# Side-chain substitutions in a nanobody designed against pilin

The target was pilin from Gammaproteobacteria.

Target sequence: MAKSQVSRAVSESGSLKTVIEDCLNNGKTTVGEAAGECAIGATGSNILDGAAQSGETLAAGTGVPQVTLANTGAATIVATFGNSASTALKSTPTTVTWTRTTDGTWTCESTAAEKYNSSACPAA

Starting nanobody, numbered sequentially rather than by an antibody scheme: QVQLQESGGGLVQAGGSLRLSCAASGRTKKLKAMGWFRQAPGKEREFVATINLPIDVIYYTDSVKGRFTISRDNAKNTVYLQMNSLKPDDTAVYYCAATTTLRATLRYTYSYDYWGQGTQVTVSS

Here is the predicted structure of the unmutated complex.
Amino acid sequence: MAKSQVSRAVSESGSLKTVIEDCLNNGKTTVGEAAGECAIGATGSNILDGAAQSGETLAAGTGVPQVTLANTGAATIVATFGNSASTALKSTPTTVTWTRTTDGTWTCESTAAEKYNSSACPAA
Amino acid sequence: QVQLQESGGGLVQAGGSLRLSCAASGRTKKLKAMGWFRQAPGKEREFVATINLPIDVIYYTDSVKGRFTISRDNAKNTVYLQMNSLKPDDTAVYYCAATTTLRATLRYTYSYDYWGQGTQVTVSS
Repeated sequence: MAKSQVSRAVSESGSLKTVIEDCLNNGKTTVGEAAGECAIGATGSNILDGAAQSGETLAAGTGVPQVTLANTGAATIVATFGNSASTALKSTPTTVTWTRTTDGTWTCESTAAEKYNSSACPAA
Repeated sequence: QVQLQESGGGLVQAGGSLRLSCAASGRTKKLKAMGWFRQAPGKEREFVATINLPIDVIYYTDSVKGRFTISRDNAKNTVYLQMNSLKPDDTAVYYCAATTTLRATLRYTYSYDYWGQGTQVTVSS
């Protein structure tokens, strides 16, 4: 249960890399719904916590990863387990974090117990 | 794991300046955020400023914007809070906070796992 949910969170949060790349390529370095801001458009996940950042309406019992952009081109995506996630991932708050360097390289880290992580997103 | 030590507090007249320092020691390579909170007598600990360390994004509470500047020295694992144009309302114990786990928001006390003992800042009128 927990291992597959960590893999889901990695995949769900990682899917946001494309919209972030597009936003940064267009000079958008603030997340939001206004003109000139980066609209993330994330779909709610029943294993994550997190409010919509760009005015999206989320289904009850769902959350989205949280995106932060820097004007340098760096970025983070933080997926926090919650809602219907396994108690192993919620009793000690656990995150999956994607980080974009200014050079455009993405890396992934997980604070979940090592046994639940894949090599694509190693323990932090 | 991580220990935090504040310094630089003291007594200053309104309109004056102080610079707070927070030195981190221990397992500092995995720090993801460092920041400052403050607590006035009889009030809850409130957010002042923080840095998302991996990407250098800085947040301030509205009441200090333009007056306070947070900065860091990565070589020394130290963050600073330069406080200018101080007001009596800034009187509080200032706490350094840090975490190795980047949270959805960095403006709340629950986002931080490590805390210093605090340093008193008193602004006289």

All structures and binding effects were predicted by computation, and none was measured.

1. The first mutant was L102Q+R107Y, both in the nanobody's CDR3 loop. Leu102 had rested against target Thr76 and Val78, while Arg107 had no stable contact with pilin. The mutant was superior to the starting design by the score and became the parent. Gln102 lay against target Thr97, and Tyr107 made no steady contact. Elsewhere, binder Ala104 gained packing with target Val78, and binder Thr101 loosened from target Thr111. A polar glutamine may have suited this threonine-rich surface, although neither substitution was tested alone.

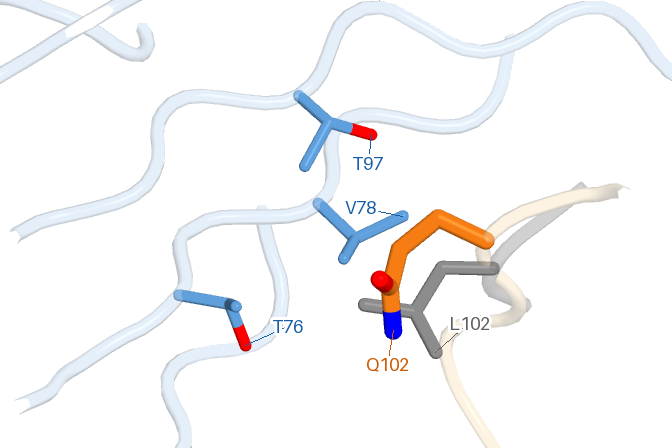
L102Q, with the old side chain in gray, the new one in orange, and target Thr76, Val78 and Thr97 in blue. Each close-up shows one of several predicted models, with close polar atoms joined by dashes; the text follows the consensus of the predictions, so the two can differ.

2. I55H+T101E altered two loops. In CDR2, Ile55 had nestled among target Thr68, Ala74, Ala75 and Thr76, whereas Thr101 in CDR3 only grazed target Thr111. The predicted effect was strongly negative. The mutant could not be placed reliably on pilin, so its contacts were unknown. Alanine and threonine offer methyl groups to an aliphatic side chain, and a polar ring probably matched them less well, though the new charge at 101 may also have mattered.

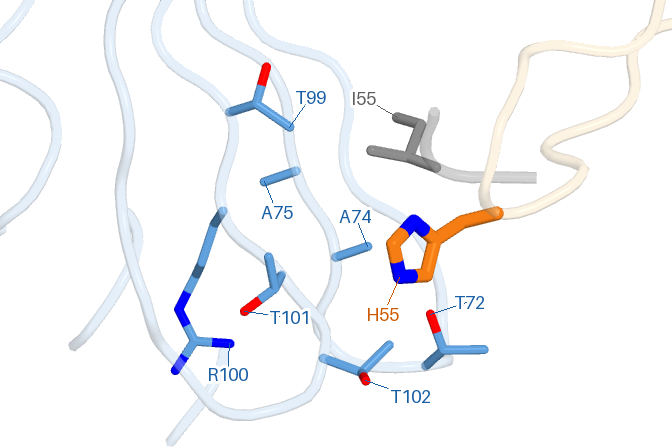
I55H laid onto the parent's pose, with target residues including Thr72, Ala74, Ala75 and Thr99.

3. T101A+R103Y+Y110E changed three CDR3 residues. Thr101 had brushed target Thr111, Arg103 had lightly touched target Val78 and Pro93, and Tyr110 had no lasting contact. This combination was computed to be highly unfavorable, and it yielded no dependable model of the complex. Such sparse original contacts did not explain the loss. One possibility was that some of these residues supported the shape of the loop.

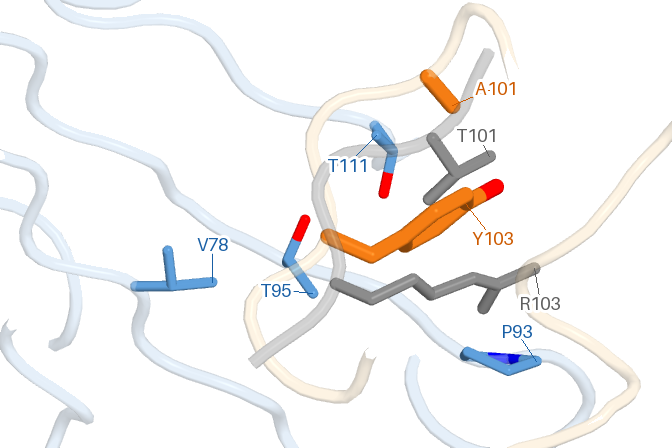
T101A and R103Y beside target Val78, Pro93, Thr95 and Thr111.

4. R103Y was next made alone, replacing the arginine that skimmed target Val78 and Pro93. By the score it was about level with the parent, which was retained. Tyr103 packed against target Pro93, a common pairing of aromatic and proline rings, but the added contact brought no evident benefit. The loss in mutant 3 therefore seemed to require T101A, Y110E or an interaction among the substitutions.

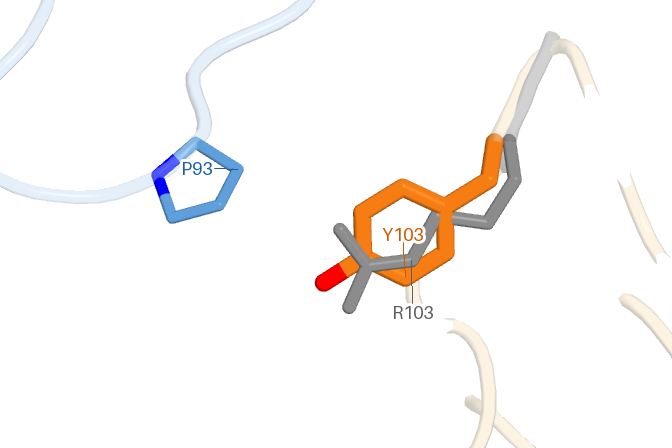
R103Y next to target Pro93.

5. P54V+I55N replaced neighbors in CDR2. Pro54 had only just reached target Thr99, while Ile55 covered the patch formed by target Thr68, Ala74, Ala75 and Thr76. The mutant was far inferior by the score, and its position on pilin was uncertain. Asparagine puts a polar amide where isoleucine offers a branched hydrocarbon, so lost nonpolar packing was a plausible cause.

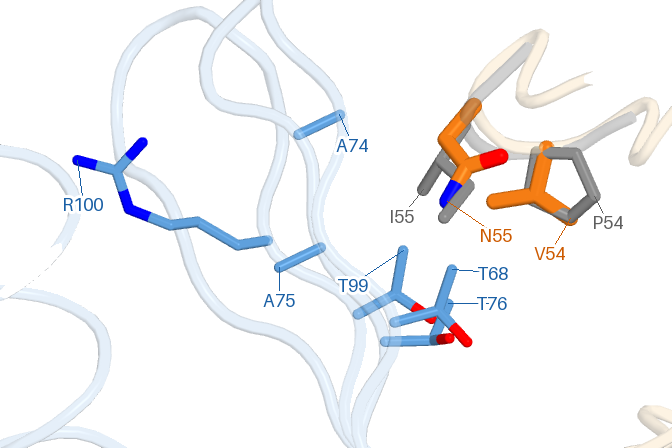
P54V+I55N superimposed on the parent's pose, with target Thr68, Ala74, Ala75, Thr76, Thr99 and Arg100.

6. V57A+Y59S+Q102S shortened three side chains. Val57 had sat against target Thr68 and Ala70, Tyr59 had grazed target Thr68, and Gln102 had met target Thr97. The predicted effect was negative. No trustworthy arrangement of the complex emerged. Smaller residues may have left the target's strands less well covered, but the cost could not be assigned to any one position.

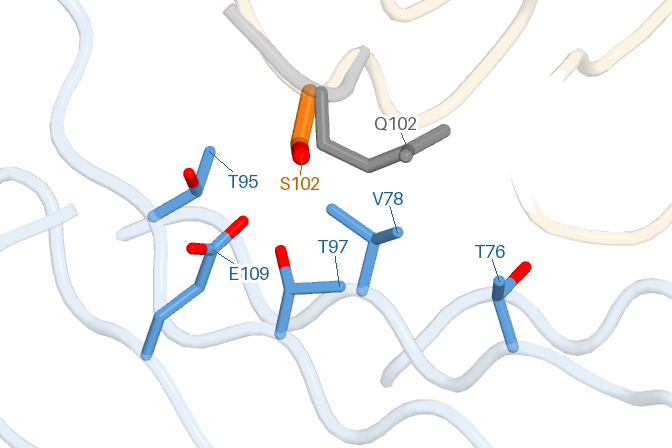
Q102S with target Thr76, Val78, Thr95, Thr97 and Glu109.

7. P54V by itself removed the proline that lay at the edge of target Thr99. It was computed to be roughly neutral and was not carried forward. Val54 touched that threonine just as lightly. Because valine was tolerated here, I55N became the likelier source of the loss in mutant 5.

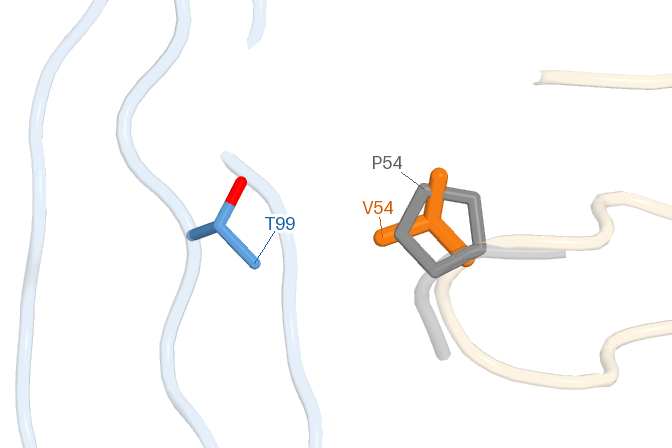
P54V near target Thr99.

8. Q102H+A104P+S111Y fell within CDR3. Gln102 had contacted target Thr97, Ala104 had lain against target Gln66 and Val78, and binder Ser111 had no consistent partner on pilin. The predicted effect was positive, making this mutant the new parent. His102 kept the contact with target Thr97 and added both packing and a hydrogen bond with target Glu109. Pro104 rested on target Gln66, while Tyr111 made no steady contact. Histidine can donate a hydrogen bond to a carboxylate, and proline can stiffen a loop. Either could have helped, but the three substitutions were not separated.

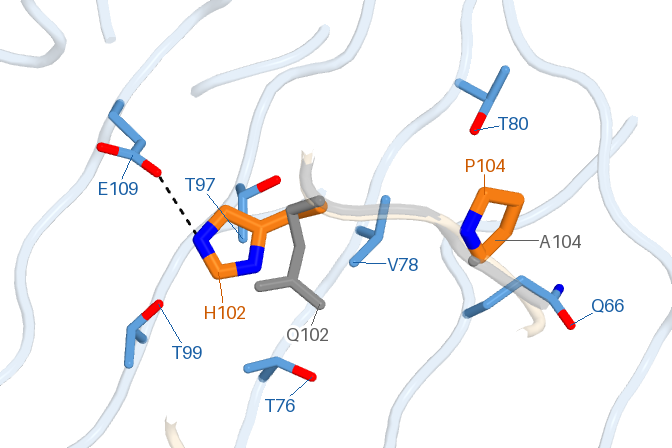
Q102H and A104P with target residues including Gln66, Val78, Thr97 and Glu109.

9. R103Y was made again in this parent, where Arg103 still brushed target Val78 and Pro93. The mutant was inferior by the score and was set aside. Tyr103 now had no stable contact with pilin, unlike in mutant 4. Its new neighbors, His102 and Pro104, may have changed where the ring could point. A substitution that was neutral in one parent thus proved costly in another.

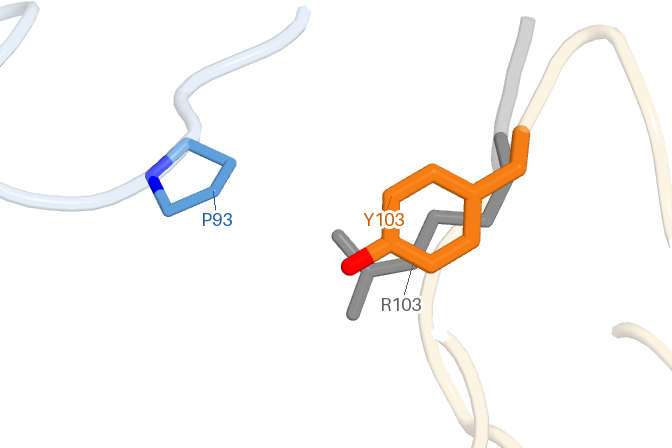
R103Y shown with target Pro93.

10. N52L+R103P affected two residues at the fringe of the interface. Asn52 in CDR2 had made glancing contact with target Thr68 and Thr76, as had Arg103 with target Val78 and Pro93. The pair was computed to be very unfavorable, and the binding geometry was left unresolved. The faint original contacts offered little explanation. Proline might have distorted CDR3, or leucine might have removed polar interactions that shaped CDR2.

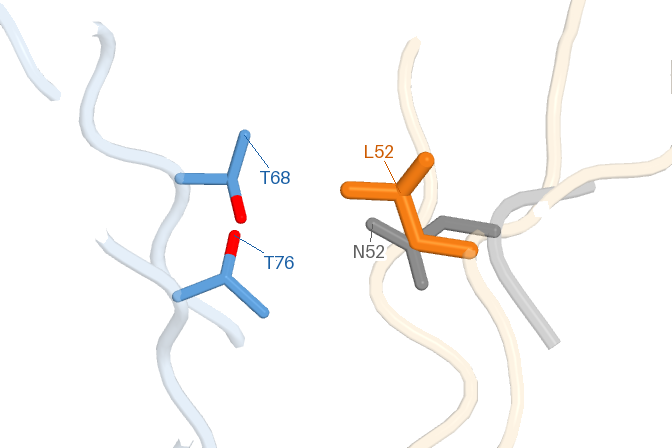
N52L alongside target Thr68 and Thr76.

11. H102E exchanged the histidine that lay against target Thr97 and hydrogen-bonded to target Glu109. This single substitution had a large negative predicted effect. Although no reliable complex was obtained, the chemistry suggested a reason. A charged glutamate cannot donate that hydrogen bond, and it would bring a second negative charge close to target Glu109. The leucine, glutamine and histidine found here in successive parents all avoided such repulsion.

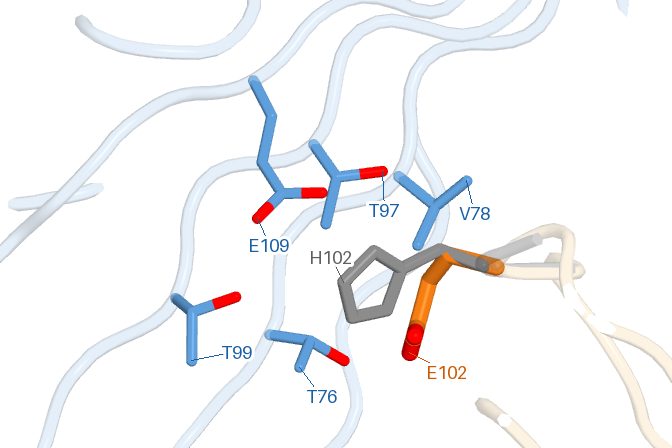
H102E among target Thr76, Val78, Thr97, Thr99 and Glu109.

12. P54V+Y59Q returned to CDR2. In this parent Pro54 had no persistent contact with pilin, and Tyr59 only skimmed target Thr68. The mutant was computed to be favorable, and both substitutions were carried forward. Val54 lightly touched target Thr99, and Gln59 had no steady partner, so the contacts did not account for the gain. The earlier neutrality of P54V hinted at a role for Y59Q, but the parent had changed in between.

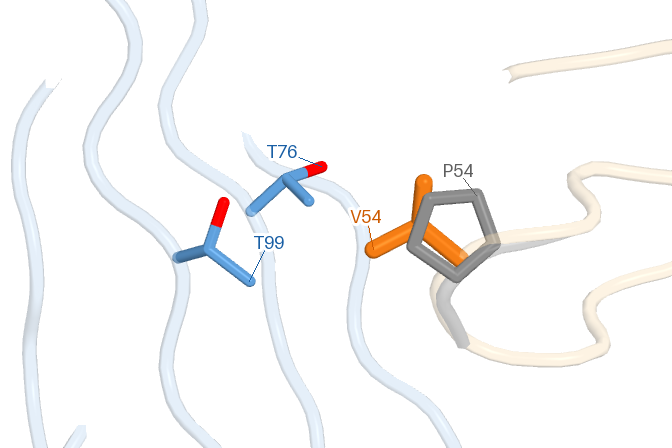
P54V with target Thr76 and Thr99.

13. I55K+T101K introduced two lysines. Ile55 had still occupied the patch of target Thr68, Ala74, Ala75 and Thr76, and binder Thr101 had marginal contact with target Thr95 and Thr111. By the score, the result was greatly inferior to the parent. It could not be positioned with confidence. The patch had no acidic residue to compensate for burying a lysine, which may explain the loss. Histidine, asparagine and lysine at 55 all accompanied large losses, though always alongside a second substitution.

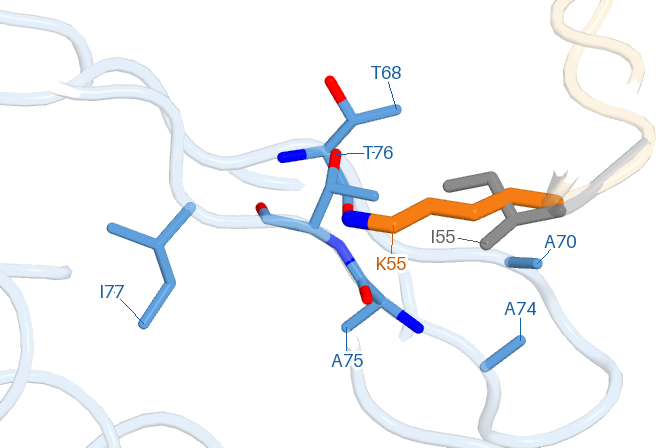
I55K overlaid on the parent's pose, with target residues including Thr68, Ala74, Ala75 and Thr76.

14. V57P+R103Q replaced the valine lying on target Thr68 and Ala70 and the arginine grazing target Val78. The predicted effect was sharply negative. Pro57 and Gln103 reached the same target residues as their predecessors, so the contacts gave no explanation. Proline restricts the backbone and lacks an amide hydrogen, and it may have strained CDR2, although a cost from R103Q could not be excluded.

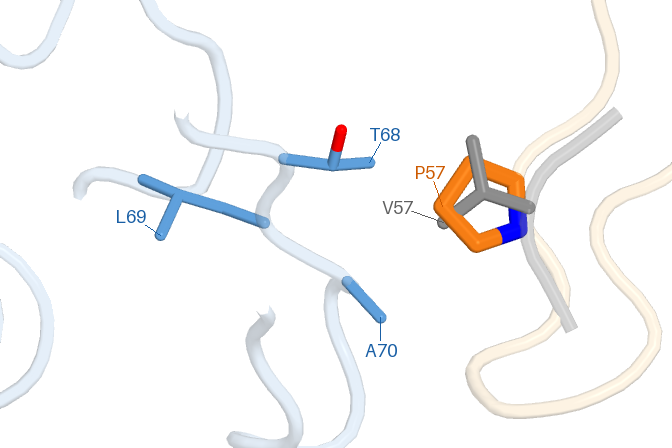
V57P beside target Thr68, Leu69 and Ala70.

15. V54S+V57L+P104Q spanned CDR2 and CDR3. Val54 had brushed target Thr99, Val57 had met target Thr68 and Ala70, and Pro104 in this parent lay against both target Gln66 and Val78. The mutant was computed to be strongly unfavorable, with no well-defined placement on pilin. Glutamine at 104 may have given up compact packing and loop rigidity, but either CDR2 substitution could also have contributed.

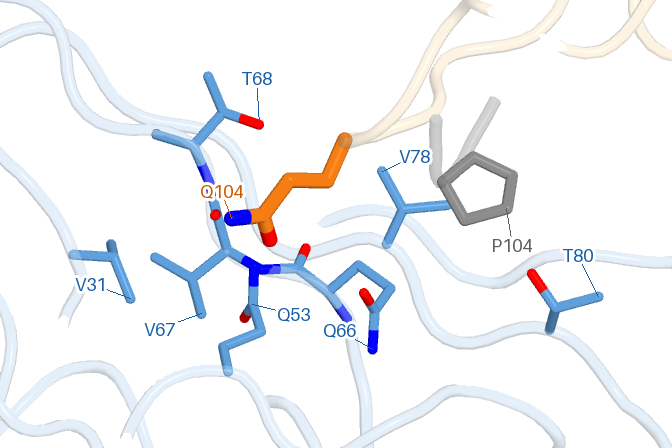
P104Q laid onto the parent's pose, with target residues including Gln66, Val78 and Thr80.

16. V57P+P104M again changed the valine on target Thr68 and Ala70 and the proline on target Gln66 and Val78. It was far inferior by the score, and its new contacts could not be established. The mutant shared Pro57 with mutant 14 and a long, flexible residue at 104 with mutant 15. Either feature was a plausible liability, but neither was isolated.

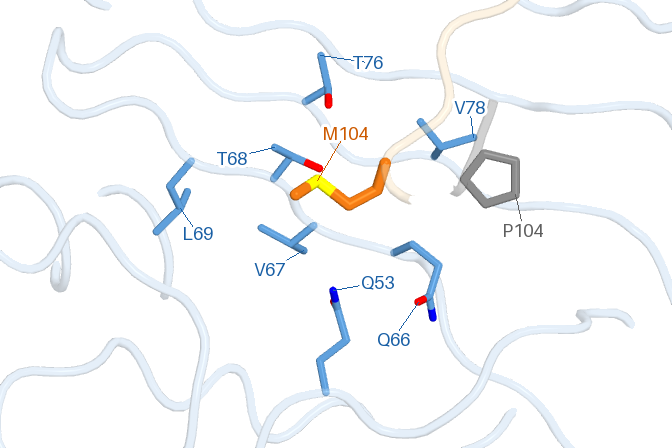
P104M superimposed on the parent's pose, with target residues including Gln66, Thr68, Thr76 and Val78.

17. V57F placed an aromatic ring where valine had contacted target Thr68 and Ala70. This mutant was superior by the score and replaced the parent. Phe57 kept the packing with target Thr68 and lay against target Leu69 in place of Ala70. As the only substitution, it could be credited with the gain. Its broad, flat side chain probably covered this strand better than valine, without the backbone restriction of proline.

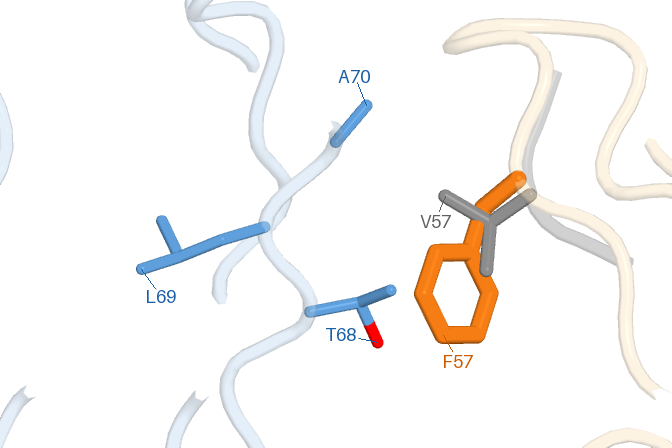
V57F with target Thr68, Leu69 and Ala70.

The best design overall was mutant 17, which differed from the start by P54V+V57F+Y59Q+L102H+A104P+R107Y+S111Y. It was far superior to the starting nanobody by the score, and its interface was predicted with moderate confidence.

Final sequence: QVQLQESGGGLVQAGGSLRLSCAASGRTKKLKAMGWFRQAPGKEREFVATINLVIDFIQYTDSVKGRFTISRDNAKNTVYLQMNSLKPDDTAVYYCAATTTHRPTLYYTYYYDYWGQGTQVTVSS

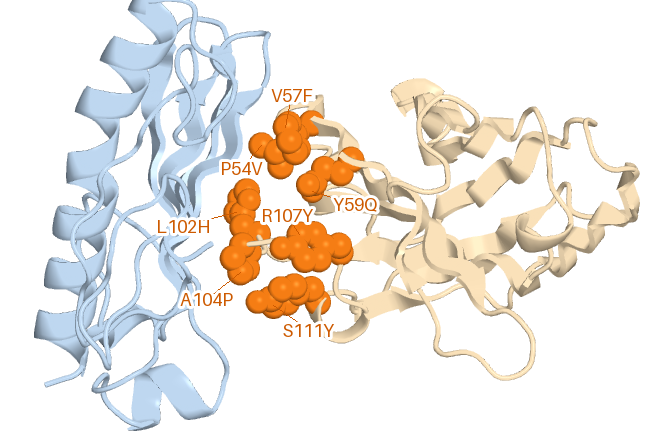
The whole final complex, with pilin in pale blue, the nanobody in pale orange and the side chains that differ from the start as orange spheres.

The predictions favored a binder that laid nonpolar side chains across pilin's threonine-rich strands and supplied polar partners for target Glu109. In CDR2, this meant a branched aliphatic Ile55 on target Thr68, Ala74, Ala75 and Thr76, and an aromatic Phe57 on target Thr68 and Leu69. In CDR3, it meant a hydrogen-bond donor, His102, at target Thr97 and Glu109, and a compact Pro104 on target Gln66 and Val78. Lys32 in CDR1 formed a salt bridge with target Glu109 in both the starting and final designs, but was never varied.

The clearest thing to avoid, according to the predictions, was an acidic residue at binder position 102. With less certainty, because the substitutions came in groups, they also disfavored polar or charged residues at 55, proline at 57, long side chains at 104 and replacement of binder Thr101. No mutant that replaced binder Arg103 was superior to its parent, so the predictions favored keeping that arginine despite its light contact with pilin.